Nanobody edits against an actinomycete DUF222 domain-containing protein

The nanobody covered a surface in the C-terminal part of the target, a DUF222 domain-containing protein from Actinomycetes. This surface was formed by a short helix and neighbouring strands and loops, and it mixed nonpolar residues with charged ones. All structures and effects were computed, by comparing predicted interfaces, and none was measured.

Target sequence: MTPDEVEVALARLAAQPDSRLSARADGDATSADAHLRAAVRLRDIAVVAERLQRDAVTAARAGGASWAHVGEALGISRQAAQQRFGTREPRDLAAQERLLGPVSRADEVAQLTLAGRAGWRPVASRHGEHVLTRDPQCWEVRRVSMLGPSALGGRDGWVLATTRFPDCFQVRPAT

Starting nanobody sequence: DVQLVESGGGLVQPGGSLRLSCAASESISEDDDMAWYRQGPGEQRELVAVIKGGGKSVYADSVKGRFTISRDNAKNMVYLLMSNLRPEDTAVYYCNRLDGGPWGQGTQVTVSS

Residues were numbered sequentially along each chain, not by an antibody scheme. Each trial edited the template, meaning the best design so far. The starting template had no reliably modelled position on the target.

Trial 1 made the edit D99N in CDR3, where the binder's Asp99 had no assignable contacts. Predicted binding was essentially unchanged, and the template stayed. Asn99 lay against target Arg98 and Leu99, but these contacts brought no clear advantage.

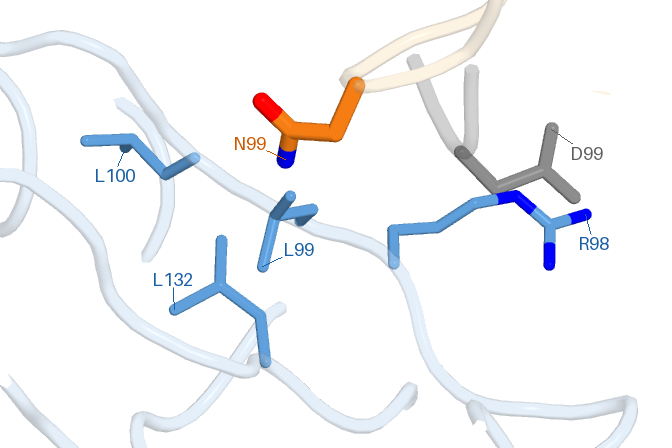
D99N near target Arg98, Leu99, Leu100 and Leu132, with the old binder laid onto the new pose (old side chain gray, new orange, target blue). In every panel, a dashed line is a polar contact in that particular model; the description keeps to bonds found in a majority of the models.

Trial 2 tested R97Q, replacing CDR3 Arg97, whose partners were also unknown. The edit left predicted binding about level. With the pose still uncertain, little could be learned about the lost charge.

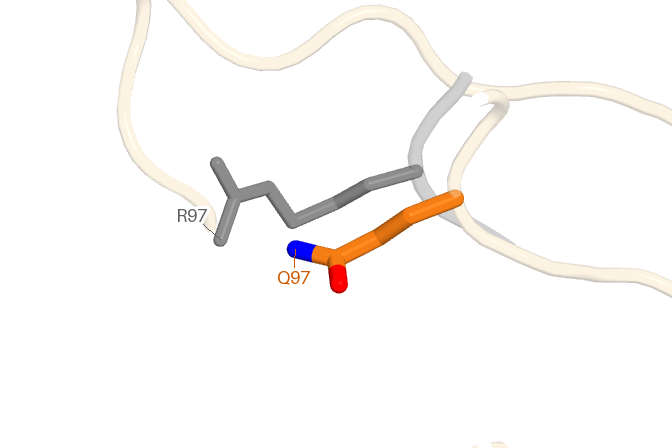
R97Q, with no target residue close enough to draw.

In trial 3, K52N shortened CDR2 Lys52, another residue without established contacts. Predicted binding was reduced. No dependable pose emerged to explain why.

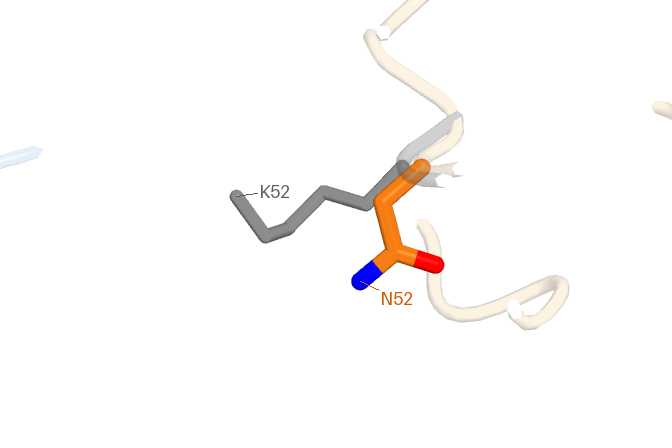
K52N, with the old binder laid onto the new pose and no target residue near enough to show.

Trial 4, D99R, reversed the charge of the binder's still unplaced Asp99. This reduced predicted binding, and the docking remained uncertain. A positive charge may have been unsuitable on this arginine-bearing surface.

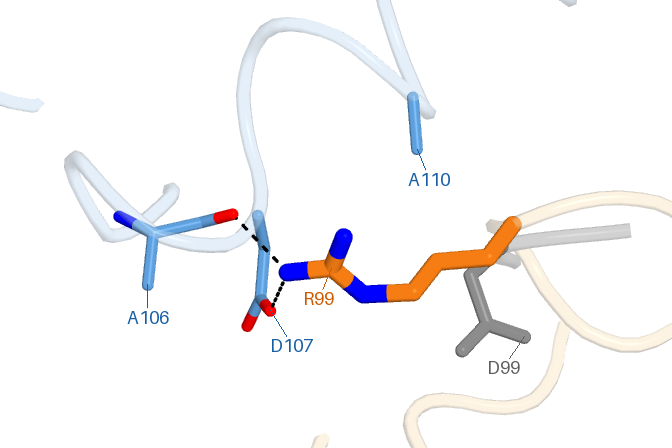
D99R near target Ala106, Asp107 and Ala110, with the old binder laid onto the new pose.

Trial 5 introduced G100W at CDR3 Gly100, which had no side chain and no known contacts. Predicted binding improved, and the variant became the template. In a now credible pose, Trp100 rested against target Arg98, Leu99, Leu100 and Leu132. Its broad ring probably supplied nonpolar contact that glycine could not.

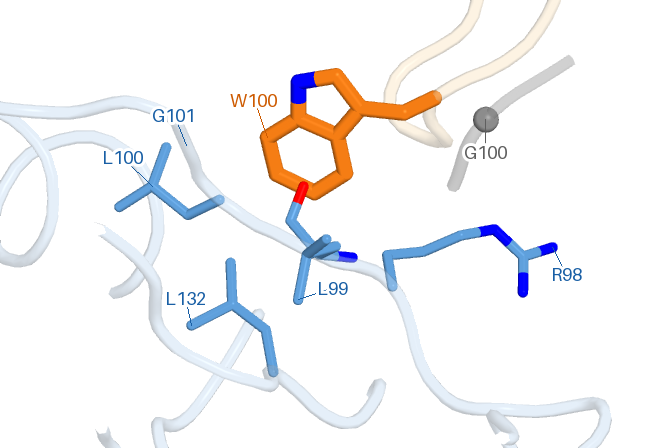
G100W with target Arg98, Leu99, Leu100, Gly101 and Leu132.

Trial 6 applied V50F to CDR2 Val50, which sat against Ala118 of the target helix. Predicted binding was reduced. The pose became unreliable, perhaps because a phenyl ring needed more room than the helix left.

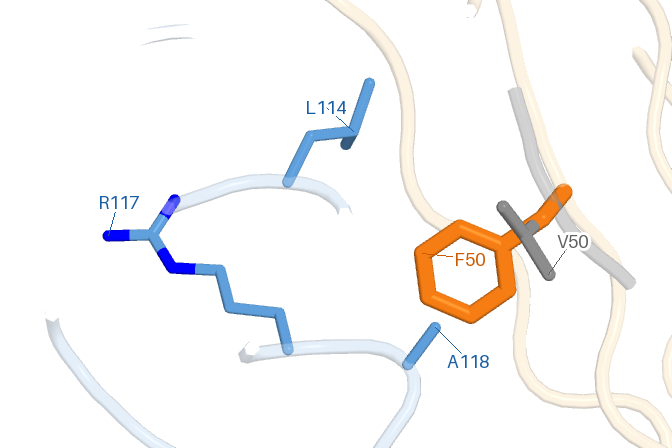
V50F with target Leu114, Arg117 and Ala118.

In trial 7, D33L replaced CDR1 Asp33, which formed a hydrogen bond with target Trp120 and a salt bridge with target Arg134. A large reduction in predicted binding followed, and the binder could no longer be placed with confidence. Leucine is similar in size but can make neither interaction, which suggested that the carboxylate mattered.

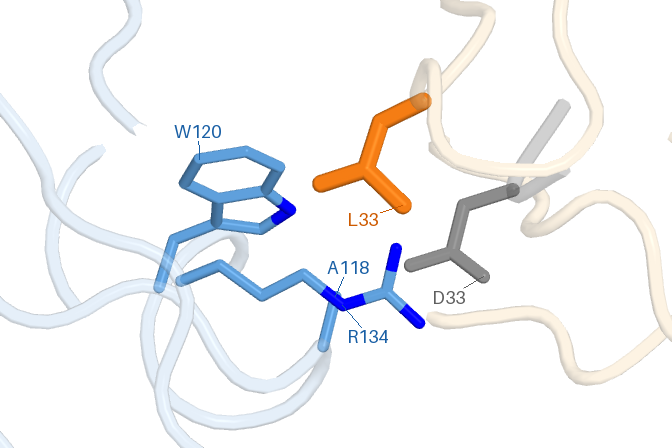
D33L with target Ala118, Trp120 and Arg134.

Trial 8, V50L, added one carbon to the binder valine touching target Ala118. Predicted binding was reduced, again with no trustworthy pose. Together with the phenylalanine result, this suggested a space suited to valine's compact shape.

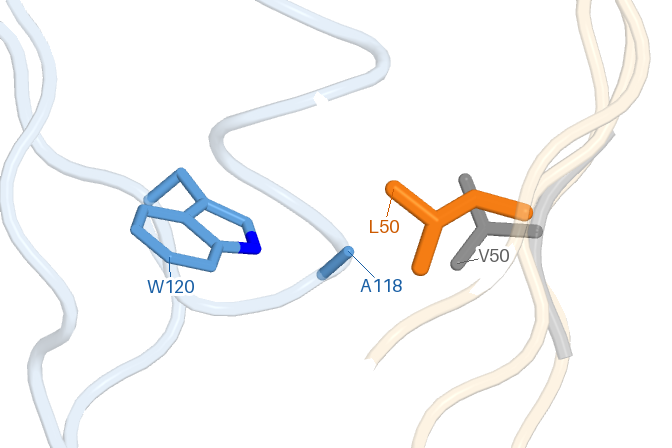
V50L with target Ala118 and Trp120.

Trial 9, D33G, removed the binder side chain that bridged target Trp120 and Arg134. Predicted binding fell sharply, and the pose lost its definition. Since both a nonpolar side chain and none at all fared badly, loss of the two polar interactions was the likely common cause.

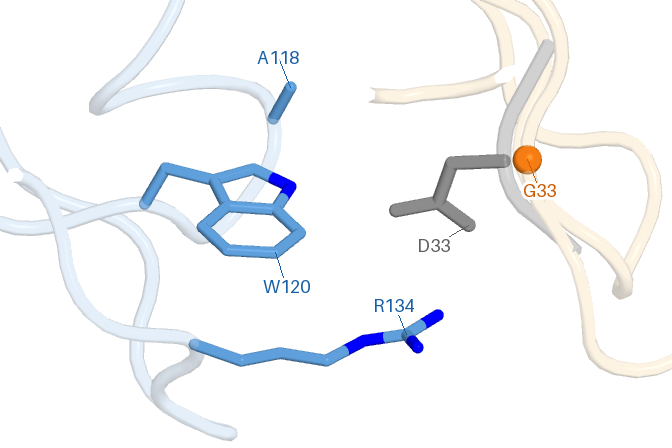
D33G with target Ala118, Trp120 and Arg134, the variant laid onto the earlier design's pose.

Trial 10 made the edit L98Q at CDR3 Leu98, which packed against target Trp120. The substitution reduced predicted binding. Gln98 only grazed the tryptophan, and the binder's Asp33 lost its hydrogen bond to that residue. A polar amide was probably a poor cover for the aromatic ring.

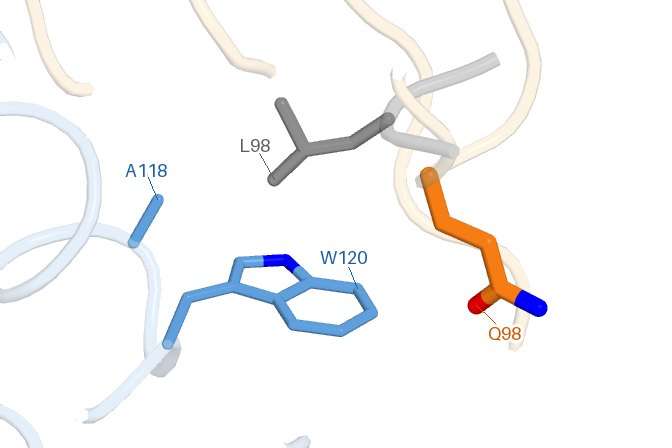
L98Q with target Ala118 and Trp120.

In trial 11, L98M replaced the same leucine on target Trp120. Predicted binding was greatly improved, and this variant became the template, carrying L98M+G100W. Met98 also packed against Trp120, so the contacts alone did not explain the gain. A flexible, unbranched side chain that remained nonpolar may have fitted the ring more closely.

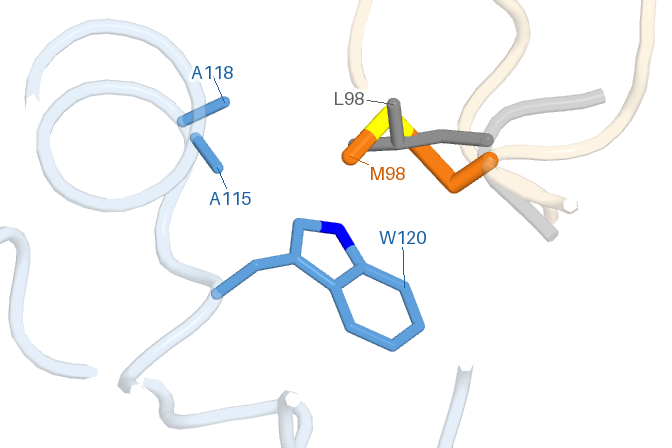
L98M with target Ala115, Ala118 and Trp120.

Trial 12 tested K52F. The binder's Lys52 lay against target Ala118 and hydrogen-bonded to its backbone, while sitting near the like charge of target Arg134. Predicted binding was greatly reduced. No reliable pose remained, possibly because the rigid ring was too bulky for this site.

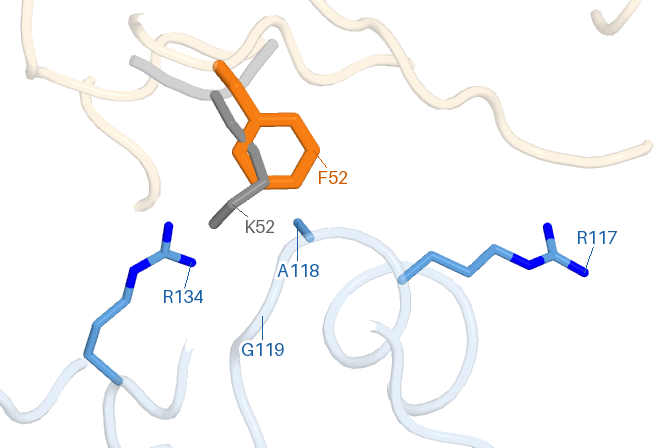
K52F with target Arg117, Ala118, Gly119 and Arg134.

Trial 13, K52L, exchanged that lysine on target Ala118 for an aliphatic residue. There was no appreciable change in predicted binding, and the template kept Lys52. Leu52 retained the packing on Ala118 without the hydrogen bond or the charge. Elsewhere, binder Trp100 gained a backbone-to-backbone hydrogen bond with target Leu99, while binder Asp31 lost its backbone hydrogen bond to target Arg134. Aliphatic contact, which lysine and leucine offer more readily than asparagine or phenylalanine, seemed the main requirement at position 52.

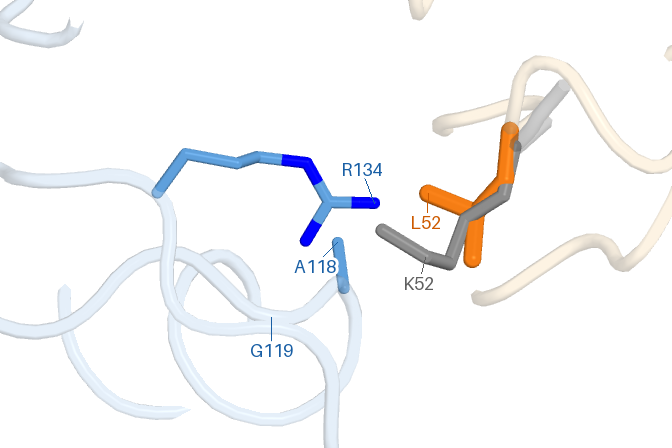
K52L with target Ala118, Gly119 and Arg134.

Trial 14 repeated D99N on the current template, where the binder's Asp99 packed against target Arg98 and formed a salt bridge with it. Predicted binding improved, making L98M+D99N+G100W the template. Asn99 gave up the salt bridge and hydrogen-bonded to the backbone of target Leu99. The binder's Arg97 gained a backbone hydrogen bond to target Arg98, and Met98 gained packing on the same residue. Binder Trp100 lost contact with target Leu99 and Leu100, and Lys52 was no longer close to target Arg134. The amide, which can donate a hydrogen bond, probably helped CDR3 settle along the target strand. The contrast with trial 1 suggested that this benefit depended on the earlier edits.

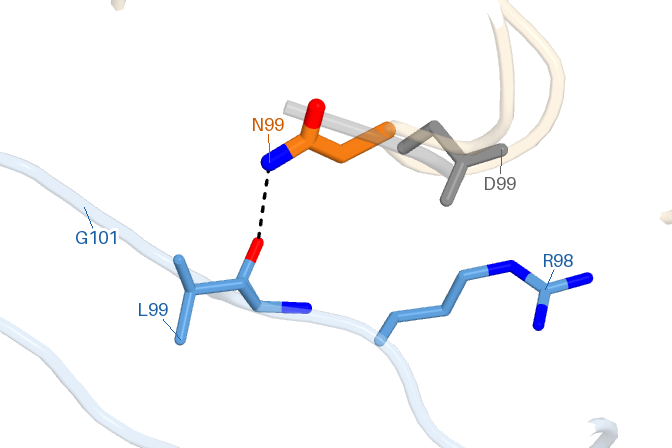
D99N with target Arg98, Leu99 and Gly101.

Trial 15 revisited R97Q, now that the binder's Arg97 made a backbone hydrogen bond to target Arg98. Predicted binding held about steady, and Arg97 was retained. Gln97 made the same bond, consistent with a position that contributed through its main chain.

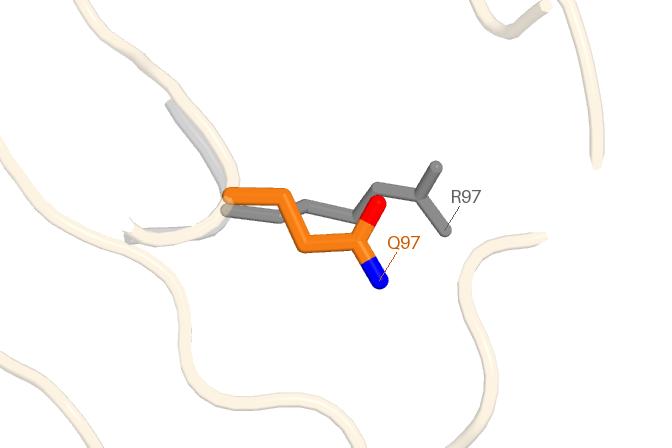
R97Q, with no target residue within drawing range.

In trial 16, W100P replaced the binder tryptophan lying on target Arg98. The result was reduced predicted binding. Pro100 made only marginal contact with the arginine. Like glycine, it probably lacked the reach and flat surface of the indole ring.

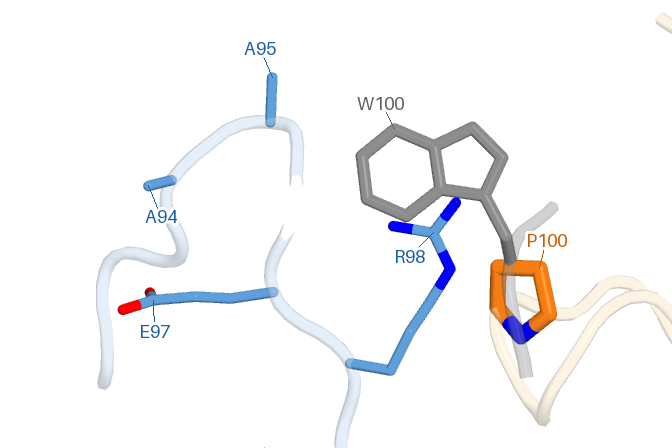
W100P with target Ala94, Ala95, Glu97 and Arg98.

Trial 17 applied N99R to the binder asparagine bonded to the backbone of target Leu99. Predicted binding was reduced. Arg99 lost that bond and placed its positive charge near target Arg98. The binder's Arg97 lost its hydrogen bond to that arginine, and Met98 and Trp100 lost their packing on it, with Trp100 instead touching target Leu99, Leu100 and Gly101. Charge repulsion probably displaced the loop, in keeping with the result for arginine in trial 4.

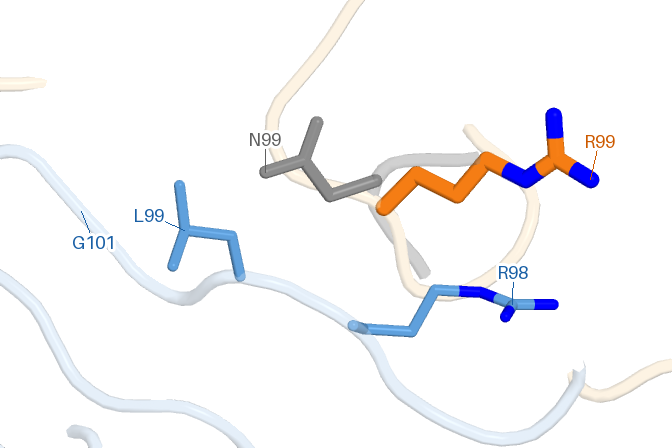
N99R with target Arg98, Leu99 and Gly101.

The best design overall was L98M+D99N+G100W. Its predicted binding was greatly improved over the start, and its interface was modelled with confidence.

Final nanobody sequence: DVQLVESGGGLVQPGGSLRLSCAASESISEDDDMAWYRQGPGEQRELVAVIKGGGKSVYADSVKGRFTISRDNAKNMVYLLMSNLRPEDTAVYYCNRMNWGPWGQGTQVTVSS

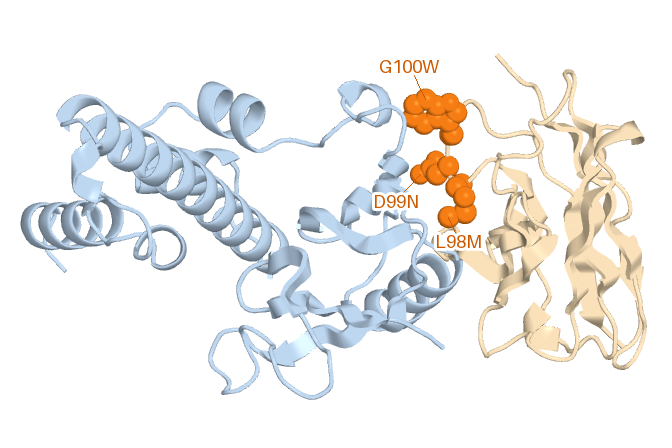
The final complex, with the target pale blue, the binder pale orange and the side chains that differ from the start as orange spheres.

Several contacts in this model were never tested by an edit. Binder Gln44 met the target loop from Pro102 to Ser104, while binder Leu47 and Val58 covered the helix from Gln111 to Ala118. Binder Asp61 formed a salt bridge with target Arg117, which also lay near the like charge of binder Lys64.

For this target, the predictions favored an aspartate at binder position 33 to engage Trp120 and Arg134, and a flexible nonpolar methionine at 98 to cover Trp120. Along the target strand at Arg98 and Leu99, they favored a neutral amide at binder position 99 and a broad aromatic side chain at 100, while 97 accepted arginine or glutamine. Against target Ala118, they favored a compact valine at 50 and the aliphatic chain of lysine or leucine at 52. They disfavored removing the carboxylate at 33, enlarging 50, asparagine or phenylalanine at 52, glutamine at 98, a positive charge at 99, and glycine or proline at 100.